Client: A leucine lies at the centre of this site, ringed by the binder's hydrophobic side chains. The target is a GIY-YIG nuclease family protein from Bacteroidales, and the design is a 69-residue minibinder.

Target sequence: MKKNCWVYILRNESGEITIGFSVDMDEKFTEISMRKEKLYYLRPFEEPFDGLAHKHLLDSLSKDTINLLVRRNREQTEIYKEVFRKMQ

Starting binder: MLEERFRRVLRRFRRIGITDEEAIEIFSNMSEEDVRKIVRWLRRELGFSTEEAREVVRALKEYVRRLQQ

A model of the two together, with the target as the first chain:
């Protein structure tokens, strides 16, 4: 699968959650790192429309449900984070 | 029909990368606010009316509840 765009979840220092969508995750990862935000979730998509639908679904979920999805995907998210770190 | 709507929701979740296990987690322990938000998402993504979306959410919640007994 081509990884053309990404859905992500990050948390700032005050614990506020942001769910986002990016077509340039290398650039986004650099920004997140510079702002010292914590990246909890990364999911790639080939089609932007599917990624946006996924992001909008996450926007509709409770914090408890988001936390469960983050936990279920933690191992894969850490693998993606390491890939982006090595490209810095 | 309700059964068709049920299948369309599960098919759309698969299309956008939500596994069956994740879908079960989504429909577990939903508050009324959670229902309203998911109903809005279903209307946008699948073109359901509000009543159609509420009916399929109720069916999915009951299905998940029975799986957890």
């Amino acid at each position: 699968m081509k990884k053309n765009c990404w859905v992500y979840i990050l948390r700032n220092e005050s614990g506020e959650i942001t769910i986002g969508f990016s077509v340039d995750m290398d650039e986004k990862f650099t920004e997140i790192s510079m702002r010292k935000e914590k990246l909890y979730y990364l999911r790639p998509f080939e089609e932007p429309f599917d990624g946006l639908a996924h992001k909008h679904l996450l926007d509709s979920l409770s914090k408890d449900t988001i936390n469960l999805l983050v936990r279920r995907n933690r191992e894969q998210t850490e693998i993606y984070k390491e890939v982006f770190r090595k490209m810095q | 029909m309700l059964e068709e709507r049920f299948r369309r929701v599960l098919r759309r979740f698969r299309r956008i990368g939500i596994t069956d296990e994740e879908a079960i987690e989504i429909f577990s322990n939903m508050s009324e606010e959670d229902v309203r938000k998911i109903v809005r998402w279903l209307r946008r993504e699948l073109g359901f009316s509000t009543e159609e979306a509420r009916e399929v959410v109720r069916a999915l919640k009951e299905y998940v509840r029975r799986l957890q007994q």

Consultant: That is target Leu57, part of a mostly helical surface that includes the target's charged Asp50, Arg43 and Arg72. Every structure and binding effect we discuss is computed, not measured.

Client: Call the best design so far the template. Binder Arg8, in helix 1, has no stable target contact. Does R8E bind more tightly or more loosely?

Consultant: Much more loosely, the prediction says. Glu8 makes no stable contact either, while binder Asp34 gains a hydrogen bond to the backbone of target Ser62. The contacts don't explain the loss.

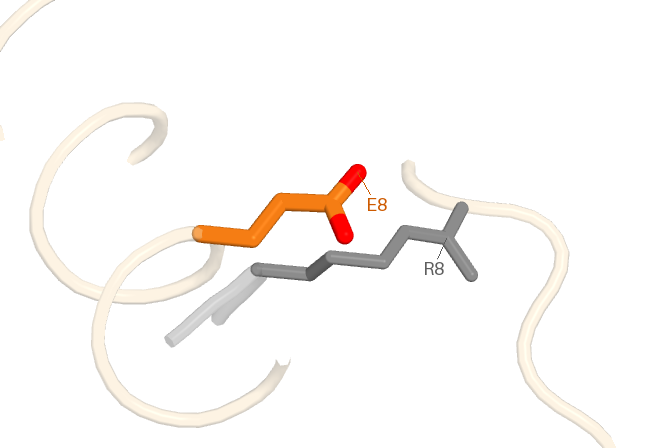
R8E, with no target residue near enough to draw; close-ups show old side chains gray, new ones orange and target residues blue. Dashes in these pictures mark polar contacts in a single prediction; the discussion ignores those that don't recur across predictions.

Client: Binder Glu21, in helix 2, only grazes target Arg72. Does E21N strengthen or weaken the complex?

Consultant: It weakens the modelled complex. Asn21 still grazes that arginine, so the cost may lie in removing a negative charge near it.

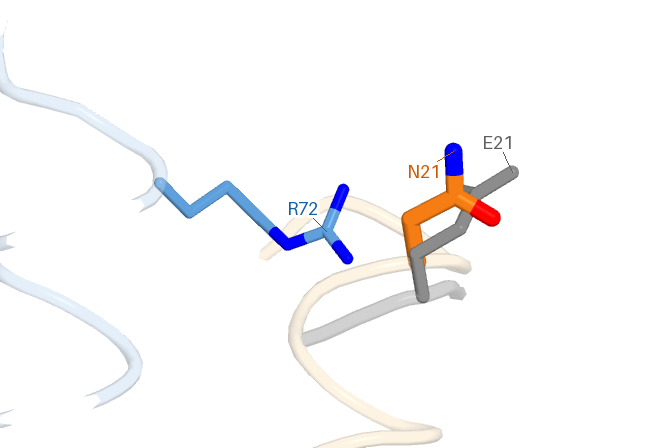
E21N beside target Arg72.

Client: What does G17E+E22F+D34H+W41M do to affinity? The binder's Gly17 backbone hydrogen-bonds to target Arg43, and binder Glu22 engages target Arg43, Leu69, Arg72 and Asn73. Binder Asp34 skims target Ser62, and binder Trp41 meets target Ala53, His56 and Leu57.

Consultant: It sharply reduces predicted affinity, leaving no reliable binding arrangement. Losing the salt bridge to target Arg43 could contribute, but no single substitution can be blamed.

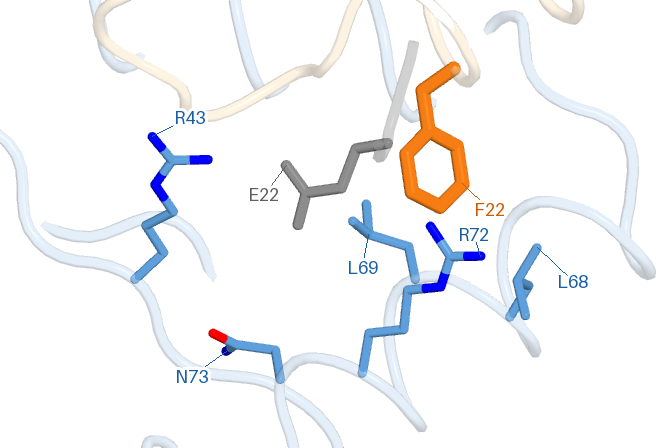
E22F with target Arg43, Leu68, Leu69, Arg72 and Asn73.

Client: Binder Glu22 and Glu25 form salt bridges with target Arg43 and Arg72 respectively. Binder Lys37 rests on target Ser60, and binder Ile38 brushes target Leu57, Ser60 and Leu61. Is E22R+E25I+K37R+I38L tighter or looser?

Consultant: Far looser by computation, and its placement is uncertain. Removing both acids and adding an arginine near the target's arginines plausibly hurts, though the effects aren't separable.

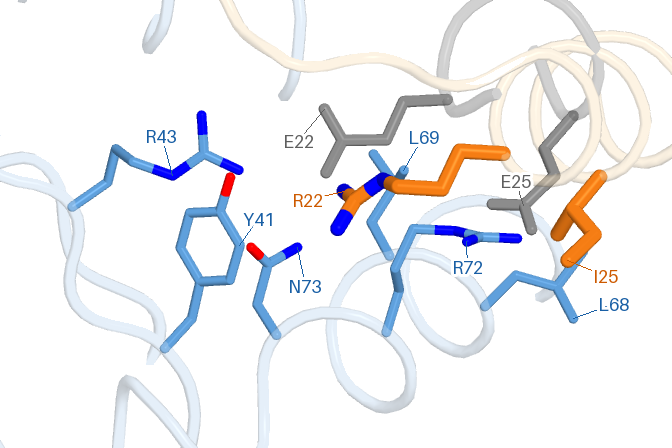
E22R+E25I overlaid on the template's pose, near target Arg43, Leu68, Leu69 and Arg72.

Client: Does G17Y alone, at the binder loop glycine that hydrogen-bonds to target Arg43, strengthen the complex or weaken it?

Consultant: It is predicted to weaken it greatly, with no dependable docking. Glycine may permit a turn or close approach that larger residues cannot, which also fits the candidate containing G17E.

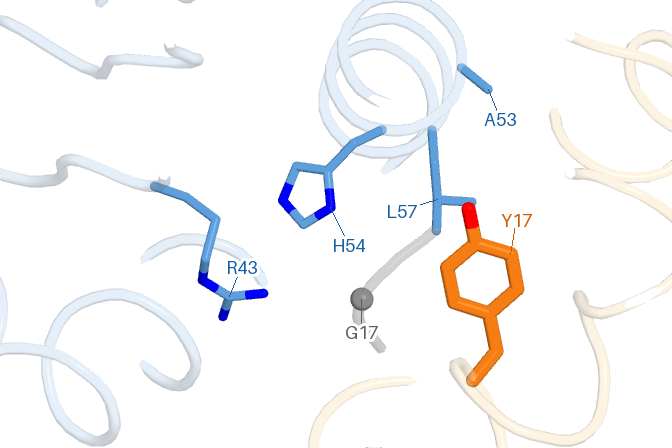
G17Y overlaid on the template's pose, with target Arg43, Ala53, His54 and Leu57.

Client: E25L replaces the binder glutamate paired with target Arg72. What happens to affinity?

Consultant: Predicted affinity rises greatly, and this becomes the template. Leu25 lies against target Leu68, while binder Glu22 stops packing against target Arg72. Covering hydrophobic surface probably repays more than an exposed salt bridge, which must compete with water.

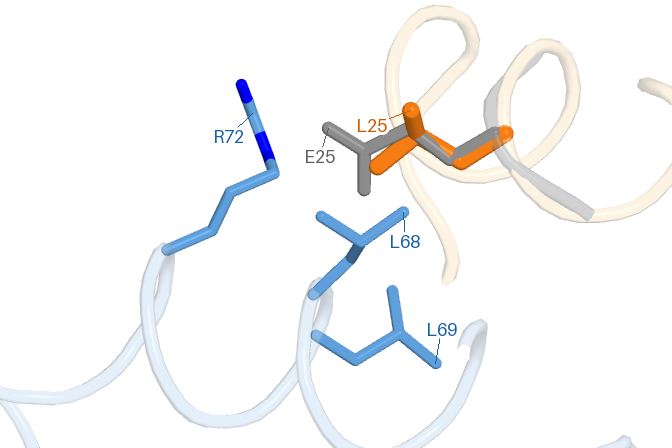
E25L with target Leu68, Leu69 and Arg72.

Client: Binder Glu21 now pairs with target Arg72, and binder Glu22 with target Arg43. Binder Asp34 skims target Ser62, and binder Arg44 leans on target His56. How does E21D+E22D+D34M+R44K bind?

Consultant: Much more loosely, as modelled. Both new aspartates pair with target Arg72, and the bridge to target Arg43 disappears. Binder Met34 meets target Leu61 and Ser62, binder Lys44 hardly reaches target His56, and binder Arg15 loses its packing against target Asp50. Aspartate may be too short at position 22, but that isn't isolated.

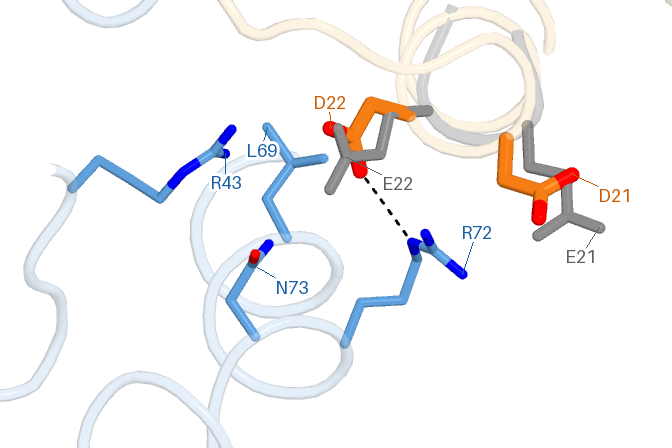
E21D+E22D with target Arg43, Leu69, Arg72 and Asn73.

Client: Binder Arg15, in helix 1, lies against target Asp50 and forms a salt bridge with it. Is the complex stronger or weaker with R15L?

Consultant: Far weaker in the prediction, although binder Glu21 gains packing against target Arg72. Leu15 scarcely contacts the aspartate and cannot pair with its charge, the likely cause.

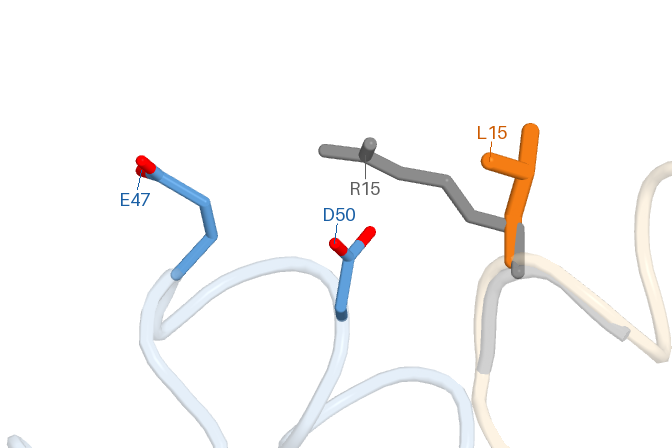
R15L with target Glu47 and Asp50.

Client: Binder Ile16 nestles among target Asp50, Ala53 and His54, its backbone hydrogen-bonding to that histidine. What does I16T do to affinity?

Consultant: It cuts expected affinity steeply, and no trustworthy pose emerges. Threonine is smaller and more polar, so it probably fills this spot poorly.

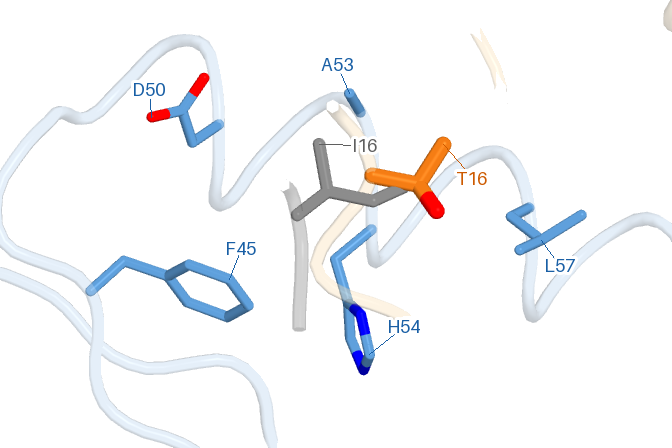
I16T with target Phe45, Asp50, Ala53, His54 and Leu57.

Client: Binder Phe13 contacts target Leu57, binder Asp34 skims target Ser62, and binder Glu51 and Arg58, in helix 4, have no lasting target contact. Does F13L+D34E+E51R+R58E bind more tightly or more loosely?

Consultant: More tightly, by prediction, and all four substitutions enter the template. Binder Glu34, in helix 3, packs against target Leu61 and Ser62 and hydrogen-bonds to target Ser62 and Thr65. Binder Leu13 only brushes target Leu57, the helix 4 pair still makes no steady contact, and binder Glu21 gains packing against target Arg72. Glutamate's longer reach at 34 is a plausible reason, but the credit belongs to the set.

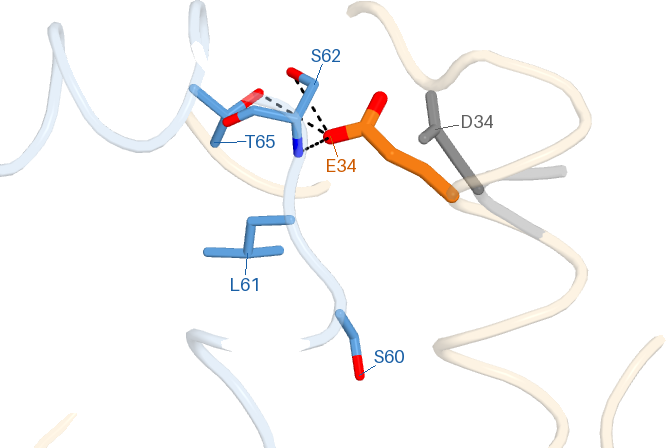
D34E with target Ser60, Leu61, Ser62 and Thr65.

Client: Binder Arg5, Arg8 and Leu60 lack stable target contacts, while binder Glu22 engages target Arg43, Leu69 and Asn73. Does R5M+R8E+E22D+L60A strengthen or weaken the complex?

Consultant: It weakens the computed complex. Binder Asp22 again pairs with target Arg72 instead of Arg43, and binder Arg15 loses packing against target Asp50. That switch may matter, but R8E already hurts alone.

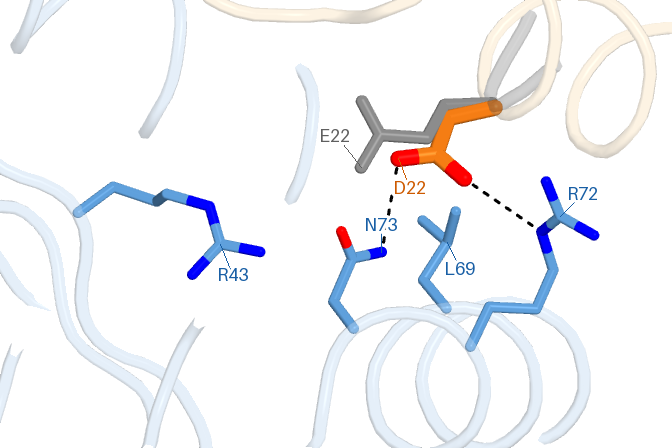
E22D with target Arg43, Leu69, Arg72 and Asn73.

Client: Binder Arg12 pairs with target Asp50, beside binder Ile16 on target Ala53 and His54. Binder Glu22 pairs with target Arg43, and binder Glu34 bonds to target Ser62 and Thr65. How does R12E+I16L+E22R+E34Y affect affinity?

Consultant: Modelled affinity falls heavily, and the candidate finds no convincing position. Both charge reversals would bring like charges together, though the other substitutions may also contribute.

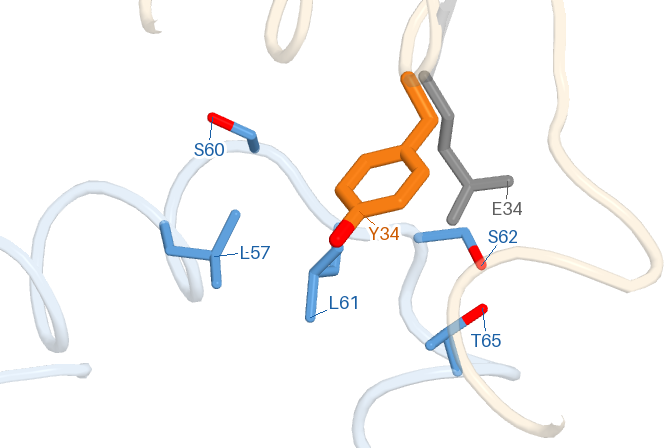
E34Y overlaid on the template's pose, near target Leu61, Ser62 and Thr65.

Client: Binder Lys37, in helix 3, rests on target Ser60. Is K37G tighter or looser than the template?

Consultant: Tighter, as predicted by computation, so it is carried forward. Gly37 hydrogen-bonds through its backbone to target Ser60, and binder Ile26 gains contact with target Leu69. Glycine usually destabilizes helices, but here dropping the side chain may allow a closer approach.

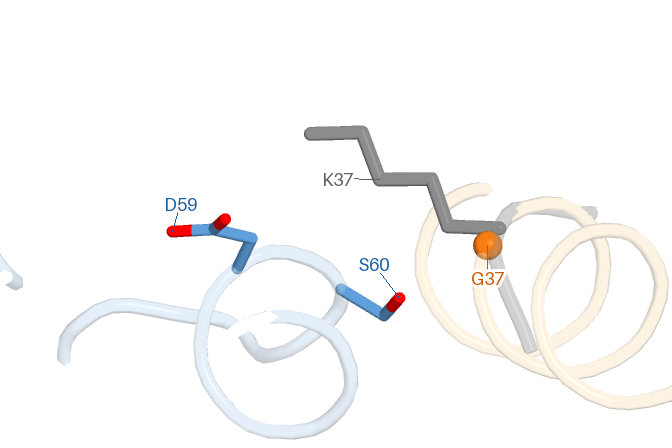
K37G with target Asp59 and Ser60.

Client: Binder Leu13 brushes target Leu57, binder Arg15 pairs with target Asp50, binder Ile16 sits against target Asp50, Ala53, His54 and Leu57, and binder Glu34 bonds to target Ser62 and Thr65. Does L13Y+R15K+I16V+E34I make a stronger or weaker complex?

Consultant: A much weaker one is predicted, with no settled geometry. Valine, like threonine, may underfill position 16, and isoleucine cannot make glutamate's side-chain hydrogen bonds. Neither explanation is isolated.

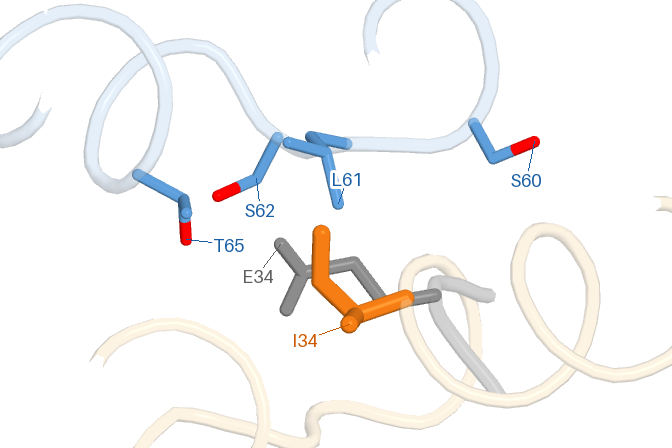
E34I overlaid on the template's pose, with target Ser60, Leu61, Ser62 and Thr65.

Client: Binder Leu25 now covers target Leu68, Leu69 and Arg72. What does the reversion L25E do to affinity?

Consultant: It reduces computed affinity. Glu25 regains its salt bridge with target Arg72, but binder Glu21 loses its own, and binder Ile26 leaves target Leu69. This again suggests that position 25 serves better covering the target's leucines.

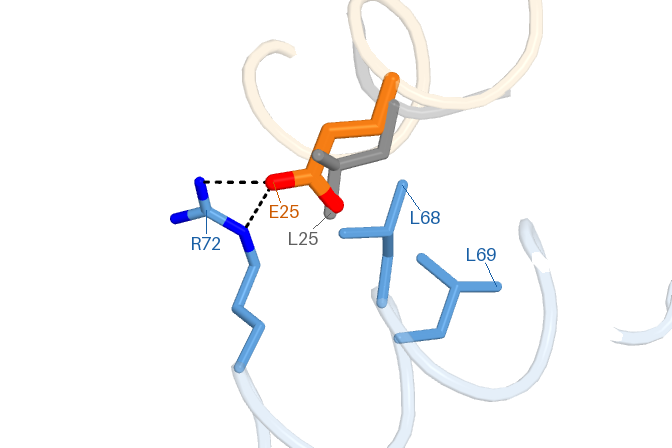
L25E with target Leu68, Leu69 and Arg72.

Client: Binder Arg44, in helix 3, lies against target His56 and hydrogen-bonds to it. Does R44K alone tighten or loosen binding?

Consultant: Neither; it is expected to bind about as well, and the template keeps arginine. Lys44 retains the hydrogen bond without the packing, suggesting that either long, basic side chain suffices.

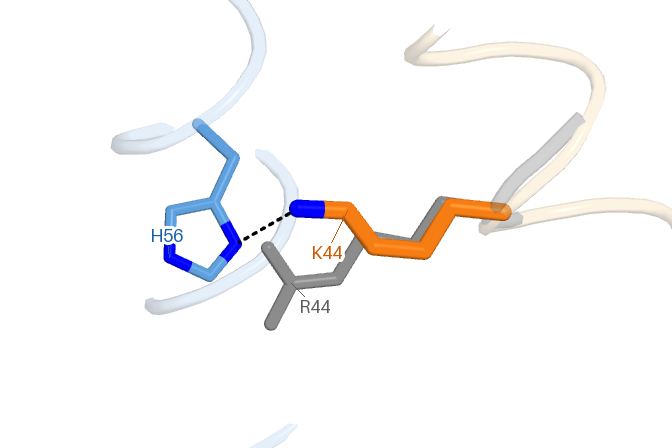
R44K beside target His56.

Client: Binder Ile26, in helix 2, sits against target Leu61 and Leu69. Does I26L strengthen or weaken the complex?

Consultant: It weakens it severely in the prediction, leaving the binding mode unresolved. These side chains are equal in size, so shape probably matters: isoleucine branches nearer the backbone.

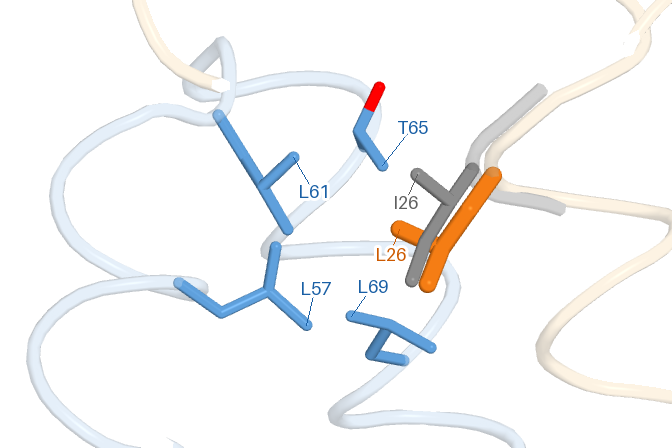
I26L overlaid on the template's pose, with target Leu57, Leu61, Thr65 and Leu69.

Client: Binder Trp41 covers target His56 and Leu57 and hydrogen-bonds to the backbone of target Ala53. Binder Leu13 brushes target Leu57, binder Leu25 covers target Leu68, Leu69 and Arg72, and binder Arg44 holds target His56. What does L13F+L25E+W41F+R44K do to affinity?

Consultant: It lowers predicted affinity greatly. Binder Phe41 keeps the packing but lacks the hydrogen bond. Binder Phe13 meets target Leu57, binder Glu25 pairs with target Arg72, and binder Lys44 hardly reaches target His56. Packing also disappears between binder Arg12 and target Phe49, and between binder Ile16 and target Asp50 and His54. L25E hurts alone, and losing tryptophan's ring NH may add to that.

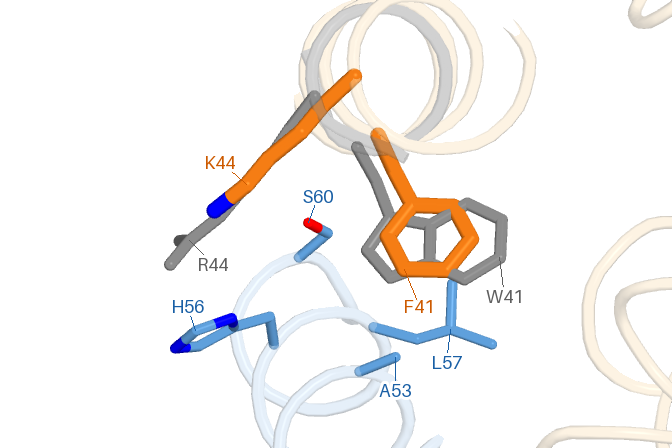
W41F+R44K with target Ala53, His56, Leu57 and Ser60.

Client: Which design comes out best overall?

Consultant: The template carrying F13L+E25L+D34E+K37G+E51R+R58E. It is predicted to bind far better than the start, with a confidently modelled interface.

Final binder: MLEERFRRVLRRLRRIGITDEEAILIFSNMSEEEVRGIVRWLRRELGFSTREAREVVEALKEYVRRLQQ

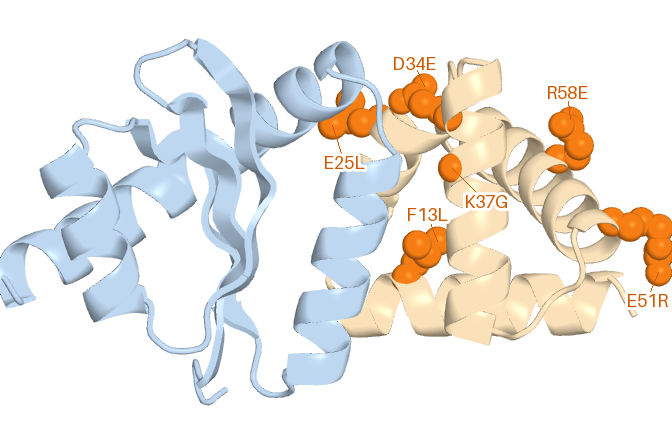
The final complex, with the target pale blue, the binder pale orange and side chains that differ from the start as orange spheres.

Client: So what does this target want from a binder?

Consultant: The predictions favor a closely fitted hydrophobic centre: binder Ile16 and Trp41 around target Leu57, binder Ile26 against target Leu61 and Leu69, and binder Leu25 over target Leu68. Around it they favor complementary charges, with binder Arg12 and Arg15 facing target Asp50, and binder Glu21 and Glu22 facing target Arg72 and Arg43. Glycine suits binder positions 17 and 37, where the backbone makes the contact, and position 44 accepts arginine or lysine. Binder Glu34 reaches target Ser62 and Thr65, though its support, like that for binder Arg12, Glu22 and Trp41, comes only from combined substitutions.

In the binder, the predictions disfavor bulk at 17, threonine at 16, leucine at 26, glutamate at 25, and removing or reversing the paired charges. They also disfavor R8E, so even a position without a stable target contact is not automatically free to change.